Scientist: The target is a pyridoxamine 5'-phosphate oxidase family protein from Actinomycetes: MTSPPFDIDAFLGRPLTARVATDGPTVRPVWFLWEEGAFWILTGPWTKLFHRVSAEPRLALVVDVCDIDTGLVRQVIARGRAELVPFDVARGRRKLVRYLGPDESRWDARFVHYLRDDPQARGTVWLRLTPSSLTAHDLSYAVLEDAESTPTLLNLNG

The starting binder is a nanobody: DVQLQESGGGSVQAGGSLTLSCTASGLFVSYQPMGWYRQAPGKERELIATITDGGTTDYKDSVQGRFIITRDNTGDNTKSTVTLQMNRLKPEDTAVYYCNTLVPDSGEQTWGQGTRVTVSS

Predicted starting complex, target first:
Amino acid sequence: MTSPPFDIDAFLGRPLTARVATDGPTVRPVWFLWEEGAFWILTGPWTKLFHRVSAEPRLALVVDVCDIDTGLVRQVIARGRAELVPFDVARGRRKLVRYLGPDESRWDARFVHYLRDDPQARGTVWLRLTPSSLTAHDLSYAVLEDAESTPTLLNLNG
Amino acid sequence: DVQLQESGGGSVQAGGSLTLSCTASGLFVSYQPMGWYRQAPGKERELIATITDGGTTDYKDSVQGRFIITRDNTGDNTKSTVTLQMNRLKPEDTAVYYCNTLVPDSGEQTWGQGTRVTVSS
């Protein structure tokens, strides 16, 4: 019963968007890292997310994919309490590698800004969510073969 | 929330100059990177110039050497003014020009209403 239907760490390692639900109701898309059994979301006082979790730290999030070409449908749903922890530049860089690729010389300078300056003076923090509940669903379905394909010659030998 | 106001658009003859201004307001807005986009009729909106809070600039090749982006963070972290000096304007520069901010942690962008620039031959 504890075995997940797919490799959760591999799934959450992809550069996917999480949809974060907070008190309200409100929901918003965010980039994230999945590390150390937790979701790490960059935030600060300039965001609505920061203010909402400061007032009410309970939140939920979903990360999902849906691919009509292959029928792949997978979801990870997490619930827990947000913790605001000091910003860590090294983790920030790993997030940017995830979403912008490994060649930092190609990064838009606007993203690099948050790695170089004094993030404490700007109020930059990590929102850390260590899930109290983590559920994975595989809802994948079969995609029918192309009915218009010419029948393949018998593959009797092989 | 961040709010943006563009101004300075108008009509000018080819070879002329215009200065666009964008006033941004909001908590910690002076730390947000800012940029100018433009959208010509029937075309996609394109990023043409960016500036960080530290003053680092970048330009699209089509405007490099003709357009200059500058920024004034008046010492108050709730306001920032960004200026786009446009020189040697061409009819191809005719577009609606948009100022924006980008929040890198989510890709959230805030846009102004746009200001129209028309360059006649």
């Amino acid at each position: 019963m504890t075995s997940p239907p797919f490799d959760i760490d591999a799934f959450l390692g992809r550069p996917l968007t999480a949809r974060v639900a907070t008190d309200g109701p409100t929901v918003r898309p965010v980039w994230f890292l999945w590390e150390e059994g937790a979701f790490w979301i960059l935030t600060g006082p300039w965001t609505k997310l920061f203010h909402r979790v400061s007032a009410e730290p309970r939140l939920a999030l979903v990360v999902d994919v849906c691919d009509i070409d292959t029928g792949l449908v997978r979801q990870v749903i997490a619930r827990g309490r947000a913790e605001l922890v000091p910003f860590d530049v090294a983790r920030g860089r790993r997030k940017l590698v995830r979403y912008l690729g490994p060649d930092e010389s190609r990064w838009d300078a606007r993203f690099v800004h948050y790695l170089r300056d004094d993030p404490q003076a700007r109020g930059t923090v990590w929102l850390r969510l260590t899930p109290s509940s983590l559920t994975a669903h595989d809802l994948s379905y079969a995609v029918l073969e192309d009915a218009e394909s010419t029948p393949t010659l018998l593959n009797l030998n092989g | 929330d961040v709010q943006l106001q563009e101004s300075g658009g108008g009509s000018v003859q080819a070879g002329g100059s215009l200065t666009l201004s964008c006033t941004a307001s909001g908590l910690f807005v002076s730390y947000q990177p800012m940029g100018w986009y433009r959208q010509a009729p029937g075309k996609e909106r394109e990023l043409i110039a960016t500036i960080t809070d530290g003053g680092t600039t970048d330009y699209k090749d089509s405007v490099q050497g003709r357009f200059i982006i500058t920024r004034d963070n008046t010492g108050d972290n709730t306001k920032s003014t960004v200026t786009l000096q446009m020189n040697r304007l061409k009819p191809e520069d005719t577009a609606v020009y948009y100022c924006n901010t980008l929040v890198p942690d989510s890709g959230e962008q805030t846009w102004g209403q746009g200001t129209r620039v028309t360059v006649s031959s």

Numbering each chain sequentially, without an antibody scheme, how does it sit?

Colleague: Binder Pro33 in CDR1, Thr50 in CDR2 and Leu102 in CDR3 gather around Arg110, on a target helix. Leu102 also meets target Phe111, and binder Pro104 meets target Tyr114. Binder Phe28 rests on the target's loop residue Trp46, while binder Asp105 lies against target Leu42 and forms a backbone-to-backbone hydrogen bond with target Trp31. All structures and binding changes here come from a computational model of the interface, not from measurement.

Scientist: We begin with T52M/G54R in CDR2. Thr52 only grazes target His113, and Gly54 has no lasting contact. What happens?

Colleague: The pair is predicted to bind better and becomes the reference, the design each new step builds on and is compared with. Met52 lies across target Arg110, His113 and Tyr114, Arg54 brushes target Ala121 and Arg122, and binder Asp58 gains a hydrogen bond to His113. Methionine's reach plausibly helps, though this step cannot separate the changes.

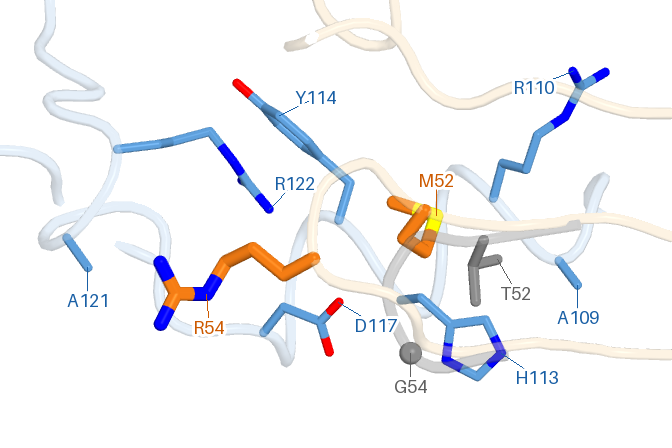
T52M/G54R near target Arg110, His113, Tyr114 and Arg122, with old side chains gray, new ones orange and target residues blue. These views use one predicted model apiece and draw its polar contacts as dashes; only those that persist from model to model count as bonds in the text.

Scientist: What about P104M in CDR3, where the proline now touches target Phe111 and Tyr114?

Colleague: That is expected to be a much stronger binder, and it becomes the reference. Met104 keeps the same partners, and binder Arg54 now sits close to the like-charged target Arg122. Those contacts alone don't explain the gain. A flexible, nonpolar side chain may fit the aromatic rings more snugly, or removing proline may relax the loop.

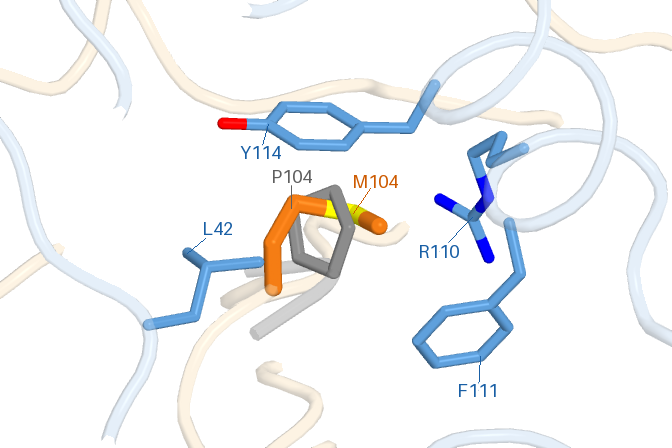
P104M with target Leu42, Arg110, Phe111 and Tyr114.

Scientist: Next is Q32Y/T101R. Gln32 in CDR1 has no regular partner, and Thr101 in CDR3 just brushes target Arg110.

Colleague: This version is predicted to bind better, so both changes carry into the reference. Tyr32 lies against target Trp46 and hydrogen-bonds to its backbone, while Arg101 still only brushes Arg110. Binder Arg54 gains a bond to the backbone of target Asp118, and binder Phe28 loses touch with target Thr47. Tyrosine's ring and hydroxyl look the likelier contributors, but that is an inference.

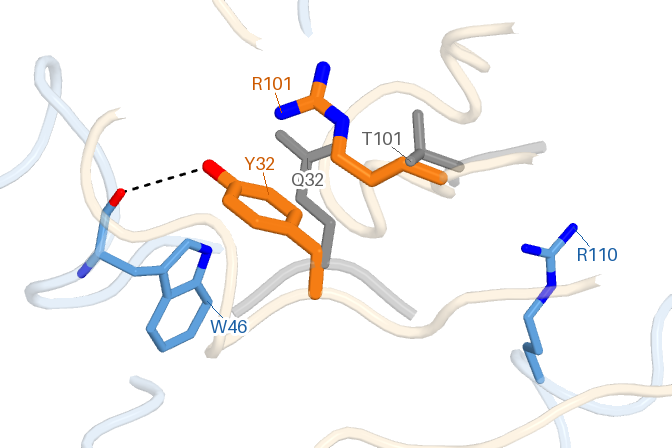
Q32Y/T101R with target Trp46 and Arg110.

Scientist: And G35P? That CDR1 glycine hardly reaches target Arg110.

Colleague: It is predicted to bind far worse, and no reliable pose emerges. Proline restricts the backbone and removes an amide hydrogen, so it may disturb the nanobody's own structure.

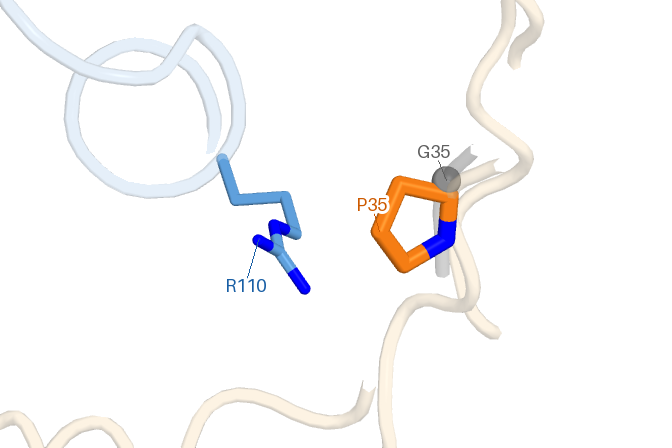
G35P beside target Arg110.

Scientist: F28V/Y31F alters two CDR1 rings that rest on target Trp46. How does it fare?

Colleague: It is expected to be a weaker binder. Val28 and Phe31 both still touch Trp46, though binder Tyr32 loses its hydrogen bond there. Valine may cover the tryptophan less well than phenylalanine, but neither change is isolated.

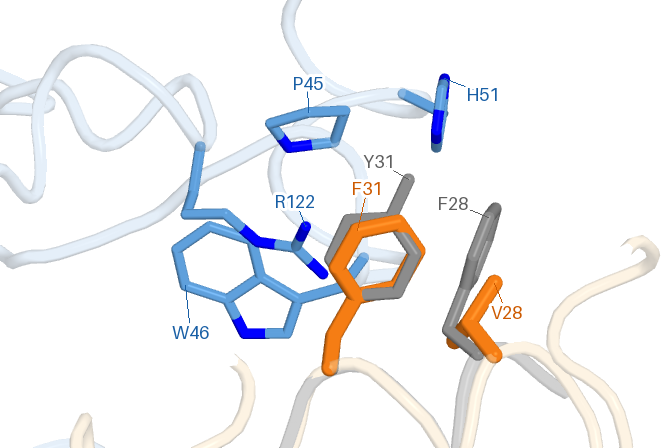
F28V/Y31F with target Pro45, Trp46, His51 and Arg122.

Scientist: Then M52V, at the methionine spanning target Arg110, His113 and Tyr114?

Colleague: Valine is predicted to bind much worse. It retains only Arg110, and binder Arg54 loses its backbone bonds to target Asp117 and Asp118 and moves away from Arg122. The short, branched side chain apparently cannot bridge the helix face, so being hydrophobic seems insufficient.

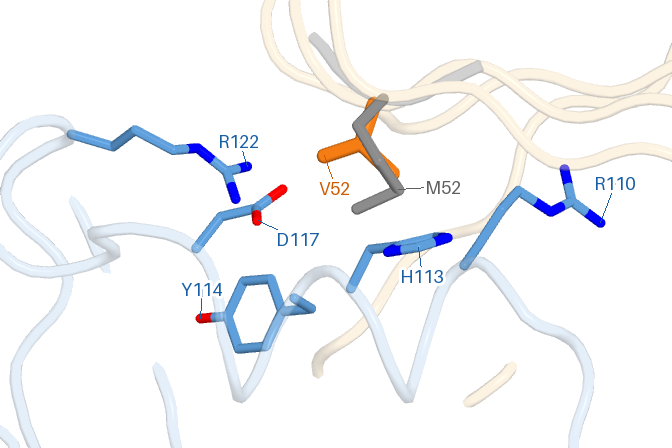
M52V with target Arg110, His113, Tyr114 and Asp117.

Scientist: Consider Y32F/S106D. Tyr32 touches target Trp46 and bonds to its backbone, while Ser106 in CDR3 has a backbone hydrogen bond with target Trp31.

Colleague: The result is expected to be a far weaker binder, and it adopts a different pose. Phe32 still meets Trp46 but lacks the hydroxyl for bonding, and Asp106 hydrogen-bonds to target Trp46 and Tyr114 instead of Trp31. The new carboxylate may favor a poorer arrangement, though either change could be responsible.

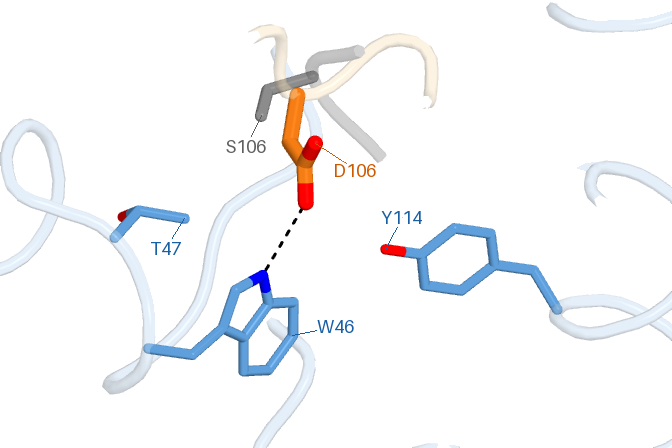
S106D with target Trp46, Thr47 and Tyr114, the old binder laid onto the new pose.

Scientist: What does Q109G do? This CDR3 glutamine makes only glancing contact with target Arg110.

Colleague: It is predicted to bind much worse, with no dependable pose. So faint a contact doesn't account for that. Perhaps glycine loosens the base of CDR3.

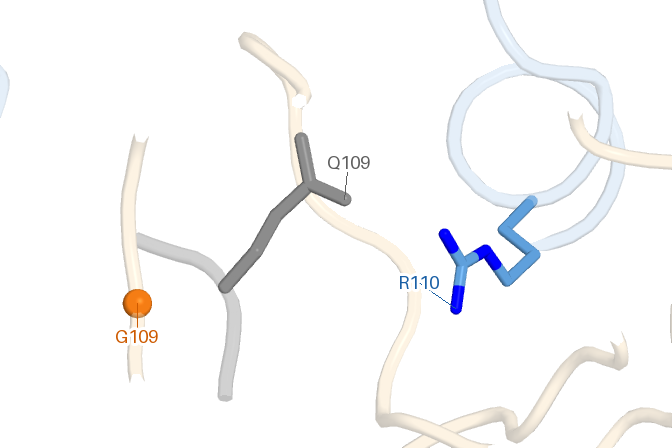
Q109G near target Arg110, the variant laid onto the earlier design's pose.

Scientist: Now Y32W/T56W. Tyr32 has its contacts with target Trp46, and Thr56 in CDR2 touches target His113 and hydrogen-bonds to target Asp117.

Colleague: This pair is predicted to bind worse. Trp32 finds no steady partner, while Trp56 touches and bonds to His113 but gives up Asp117. Binder Asp53 and Ser106 pick up contacts with target Arg122 and Val30, respectively. The larger rings probably fit these spots less well, although their effects can't be told apart.

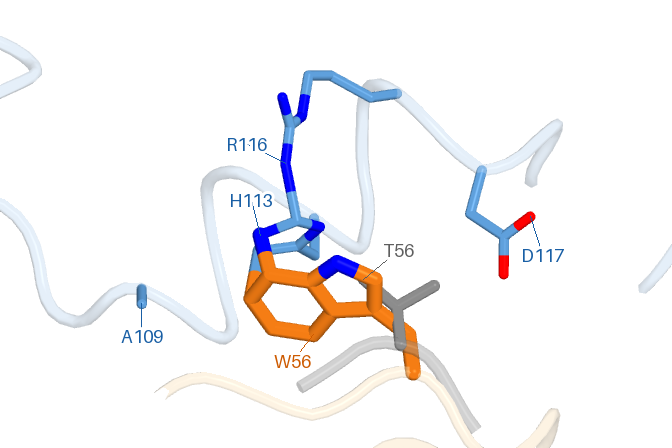
T56W with target Ala109, His113, Arg116 and Asp117.

Scientist: How about Y31W alone, at the binder tyrosine lying against target Trp46?

Colleague: It is predicted to bind about the same, so the reference keeps tyrosine. The new tryptophan holds on to Trp46 and reaches target Arg122, while binder Tyr32 loses its hydrogen bond. Either these effects cancel or that bond matters little.

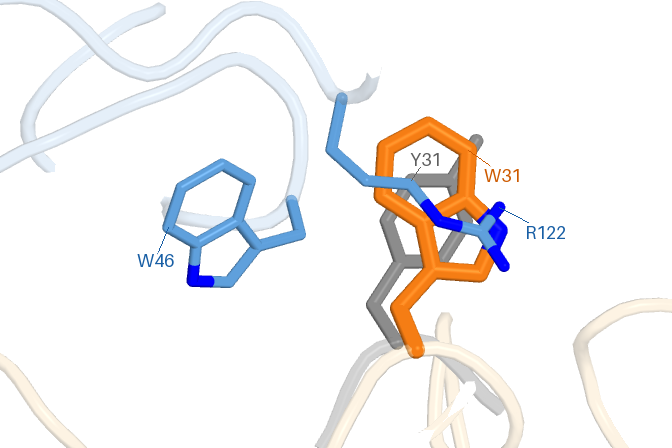
Binder change Y31W with target Trp46 and Arg122.

Scientist: Take F28M/L102V. Phe28 sits on target Trp46, and Leu102 on target Arg110 and Phe111.

Colleague: That is expected to be a much weaker binder. Both replacements keep their partners, but binder Arg54 loses its backbone bonds to target Asp117 and Asp118. Losing a ring at 28 or shortening 102 could loosen the fit, though the contacts leave the size of the drop unexplained.

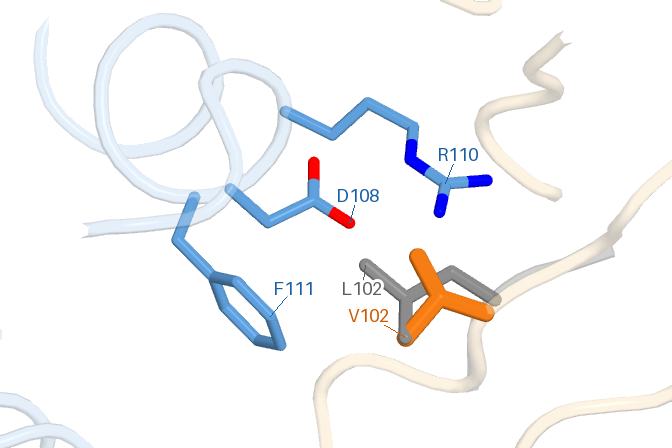
L102V with target Asp108, Arg110 and Phe111.

Scientist: And F28Q/L102P, at those same positions facing Trp46 and the helix?

Colleague: It is predicted to bind far worse, and the model settles on no trustworthy pose. Glutamine puts a polar group where a ring met tryptophan, and proline may distort CDR3. Either could be the cause.

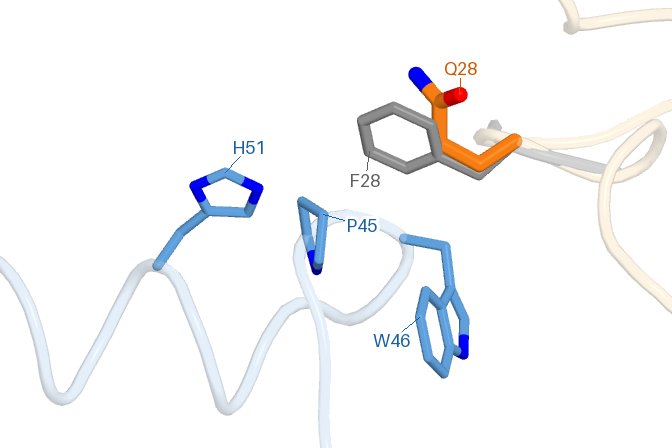
F28Q near target Pro45, Trp46 and His51, the variant laid onto the earlier design's pose.

Scientist: What of P33S/M52L? Pro33 leans on target Arg110, and Met52 covers Arg110, His113 and Tyr114.

Colleague: Together they are expected to make a far weaker binder. Leu52 keeps methionine's partners, Ser33 touches Arg110 and adds a backbone hydrogen bond, and binder Met104 reaches Arg110 too. However, binder Tyr32 leaves target Trp46 entirely, and Arg54 moves away from target Arg122. Pro33 may hold CDR1 in shape, or leucine's branching may fit poorly.

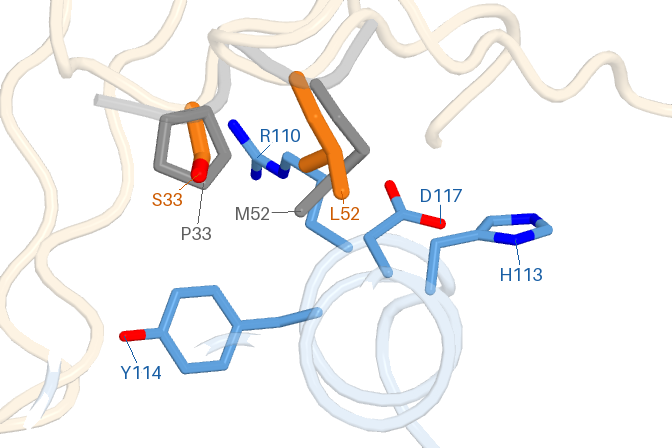
P33S/M52L with target Arg110, His113, Tyr114 and Asp117.

Scientist: Then there is P33I/G35N, where the proline rests on target Arg110 and the glycine skims it.

Colleague: This one is predicted to bind much worse and yields no convincing pose. Both residues grow, so crowding near Arg110 or a reshaped CDR1 is plausible.

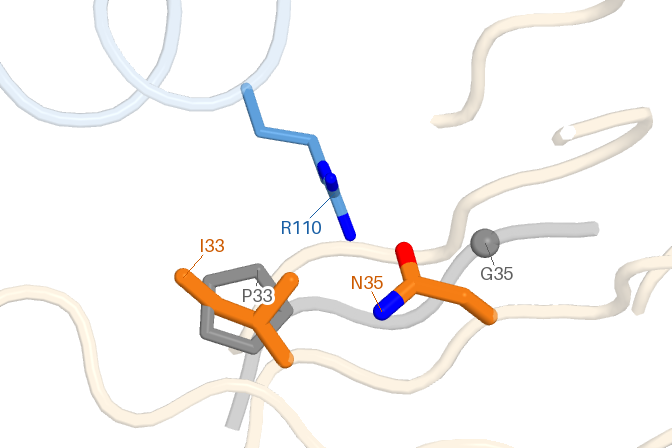
P33I/G35N beside target Arg110.

Scientist: How does T56S/S106T go? Thr56 engages target His113 and Asp117, and Ser106 has its backbone bond with target Trp31.

Colleague: It is expected to be a weaker binder. Those contacts survive, Thr106 adds target Val30, and binder Met104 adds target Arg110. Yet binder Asp58 loses its bond to His113, and Arg54 its bond to target Asp118. Removing a methyl at one site and adding one at the other may shift the fit, but the cause is unclear.

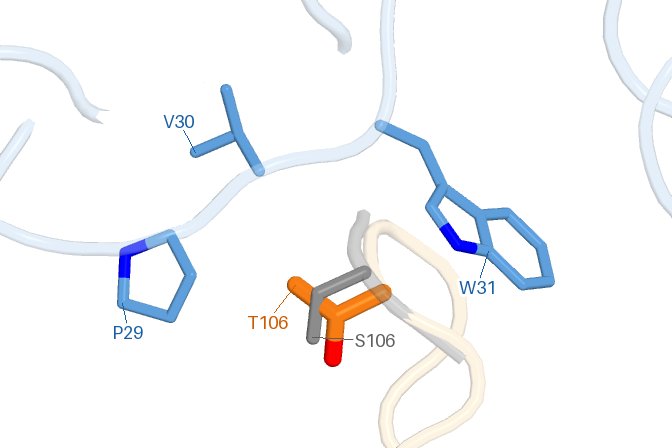
S106T with target Pro29, Val30 and Trp31.

Scientist: What about M34D/Q109E? Met34 in CDR1 and Gln109 in CDR3 each lightly touch target Arg110.

Colleague: The variant is predicted to bind far worse, even though both acids form salt bridges with Arg110. Glu109 also lands near the negative target Asp108. Binder Asp53 gains contact with target Arg122, while Arg54 withdraws from it and loses its Asp118 bond. Repulsion could contribute, as could a charge at 34, which usually points into a nanobody's core.

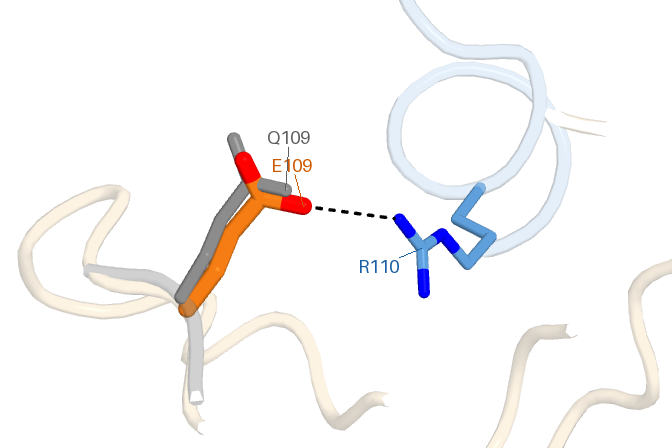
Q109E beside target Arg110.

Scientist: R54G restores the starting glycine. Arg54 bonds to the backbones of target Asp117 and Asp118 and lies against the like-charged Arg122. What follows?

Colleague: It is predicted to bind about as well, and the reference keeps arginine. Gly54 makes no lasting contact, so repulsion may have been offsetting those bonds. This suggests Met52 supplied the gain from T52M/G54R, and that Arg54's lost bonds in other steps signal a shifted fit more than they cause the drop.

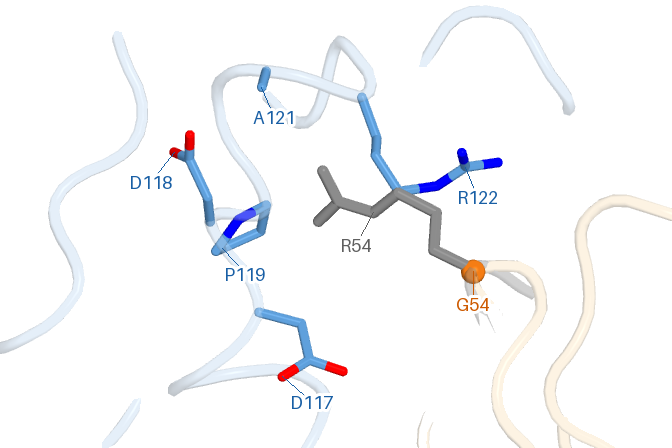
R54G with target Asp117, Asp118 and Arg122.

Scientist: And Y31S/M104R? Binder Tyr31 touches target Trp46, and Met104 touches target Phe111 and Tyr114.

Colleague: That is expected to be a much weaker binder. Ser31 and Arg104 keep the same partners, while binder Arg54 loses its Asp117 bond. Serine offers tryptophan little surface, and arginine brings charge into an aromatic patch near Arg110. Either might be costly.

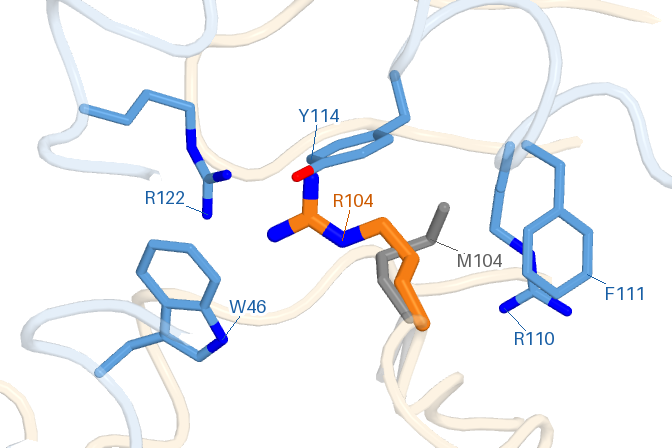
M104R with target Trp46, Arg110, Phe111 and Tyr114.

Scientist: Which design comes out best overall?

Colleague: The reference carrying Q32Y/T52M/G54R/T101R/P104M, which has a confidently modelled interface and is predicted to bind far better than the start: DVQLQESGGGSVQAGGSLTLSCTASGLFVSYYPMGWYRQAPGKERELIATIMDRGTTDYKDSVQGRFIITRDNTGDNTKSTVTLQMNRLKPEDTAVYYCNRLVMDSGEQTWGQGTRVTVSS

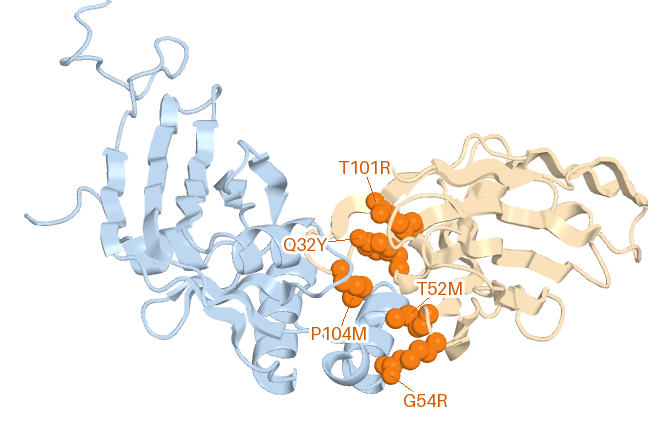
The whole final complex, with the target pale blue, the binder pale orange and side chains that differ from the start as orange spheres.

Scientist: So what does this target want from a binder?

Colleague: Chiefly, the predictions favor close coverage of the target helix bearing Arg110, Phe111, His113 and Tyr114. Long, flexible, nonpolar methionines at binder positions 52 and 104 have the clearest support, with Pro33, Thr50 and Leu102 surrounding Arg110. Around that center, binder Asn100 hydrogen-bonds to Arg110, Thr56 to Asp117 and Asp58 to His113, while Asp53 forms a salt bridge with Arg122.

At target Trp46, they favor aromatic side chains: phenylalanine at binder position 28, tyrosine or tryptophan at 31, and tyrosine at 32, though much of that evidence comes from paired changes. Binder Asp105 and Ser106 hold target Trp31 through backbone bonds. Position 54 accepts arginine or glycine.

The predictions argue against valine at 52, proline at 35 and glycine at 109. Less certainly, they discourage replacing Pro33, shrinking Leu102, putting tryptophan at 32 or 56, or adding charge at 34, 104, 106 or 109. Around Arg110, they favor a snug fit and preserved loop shapes over extra salt bridges.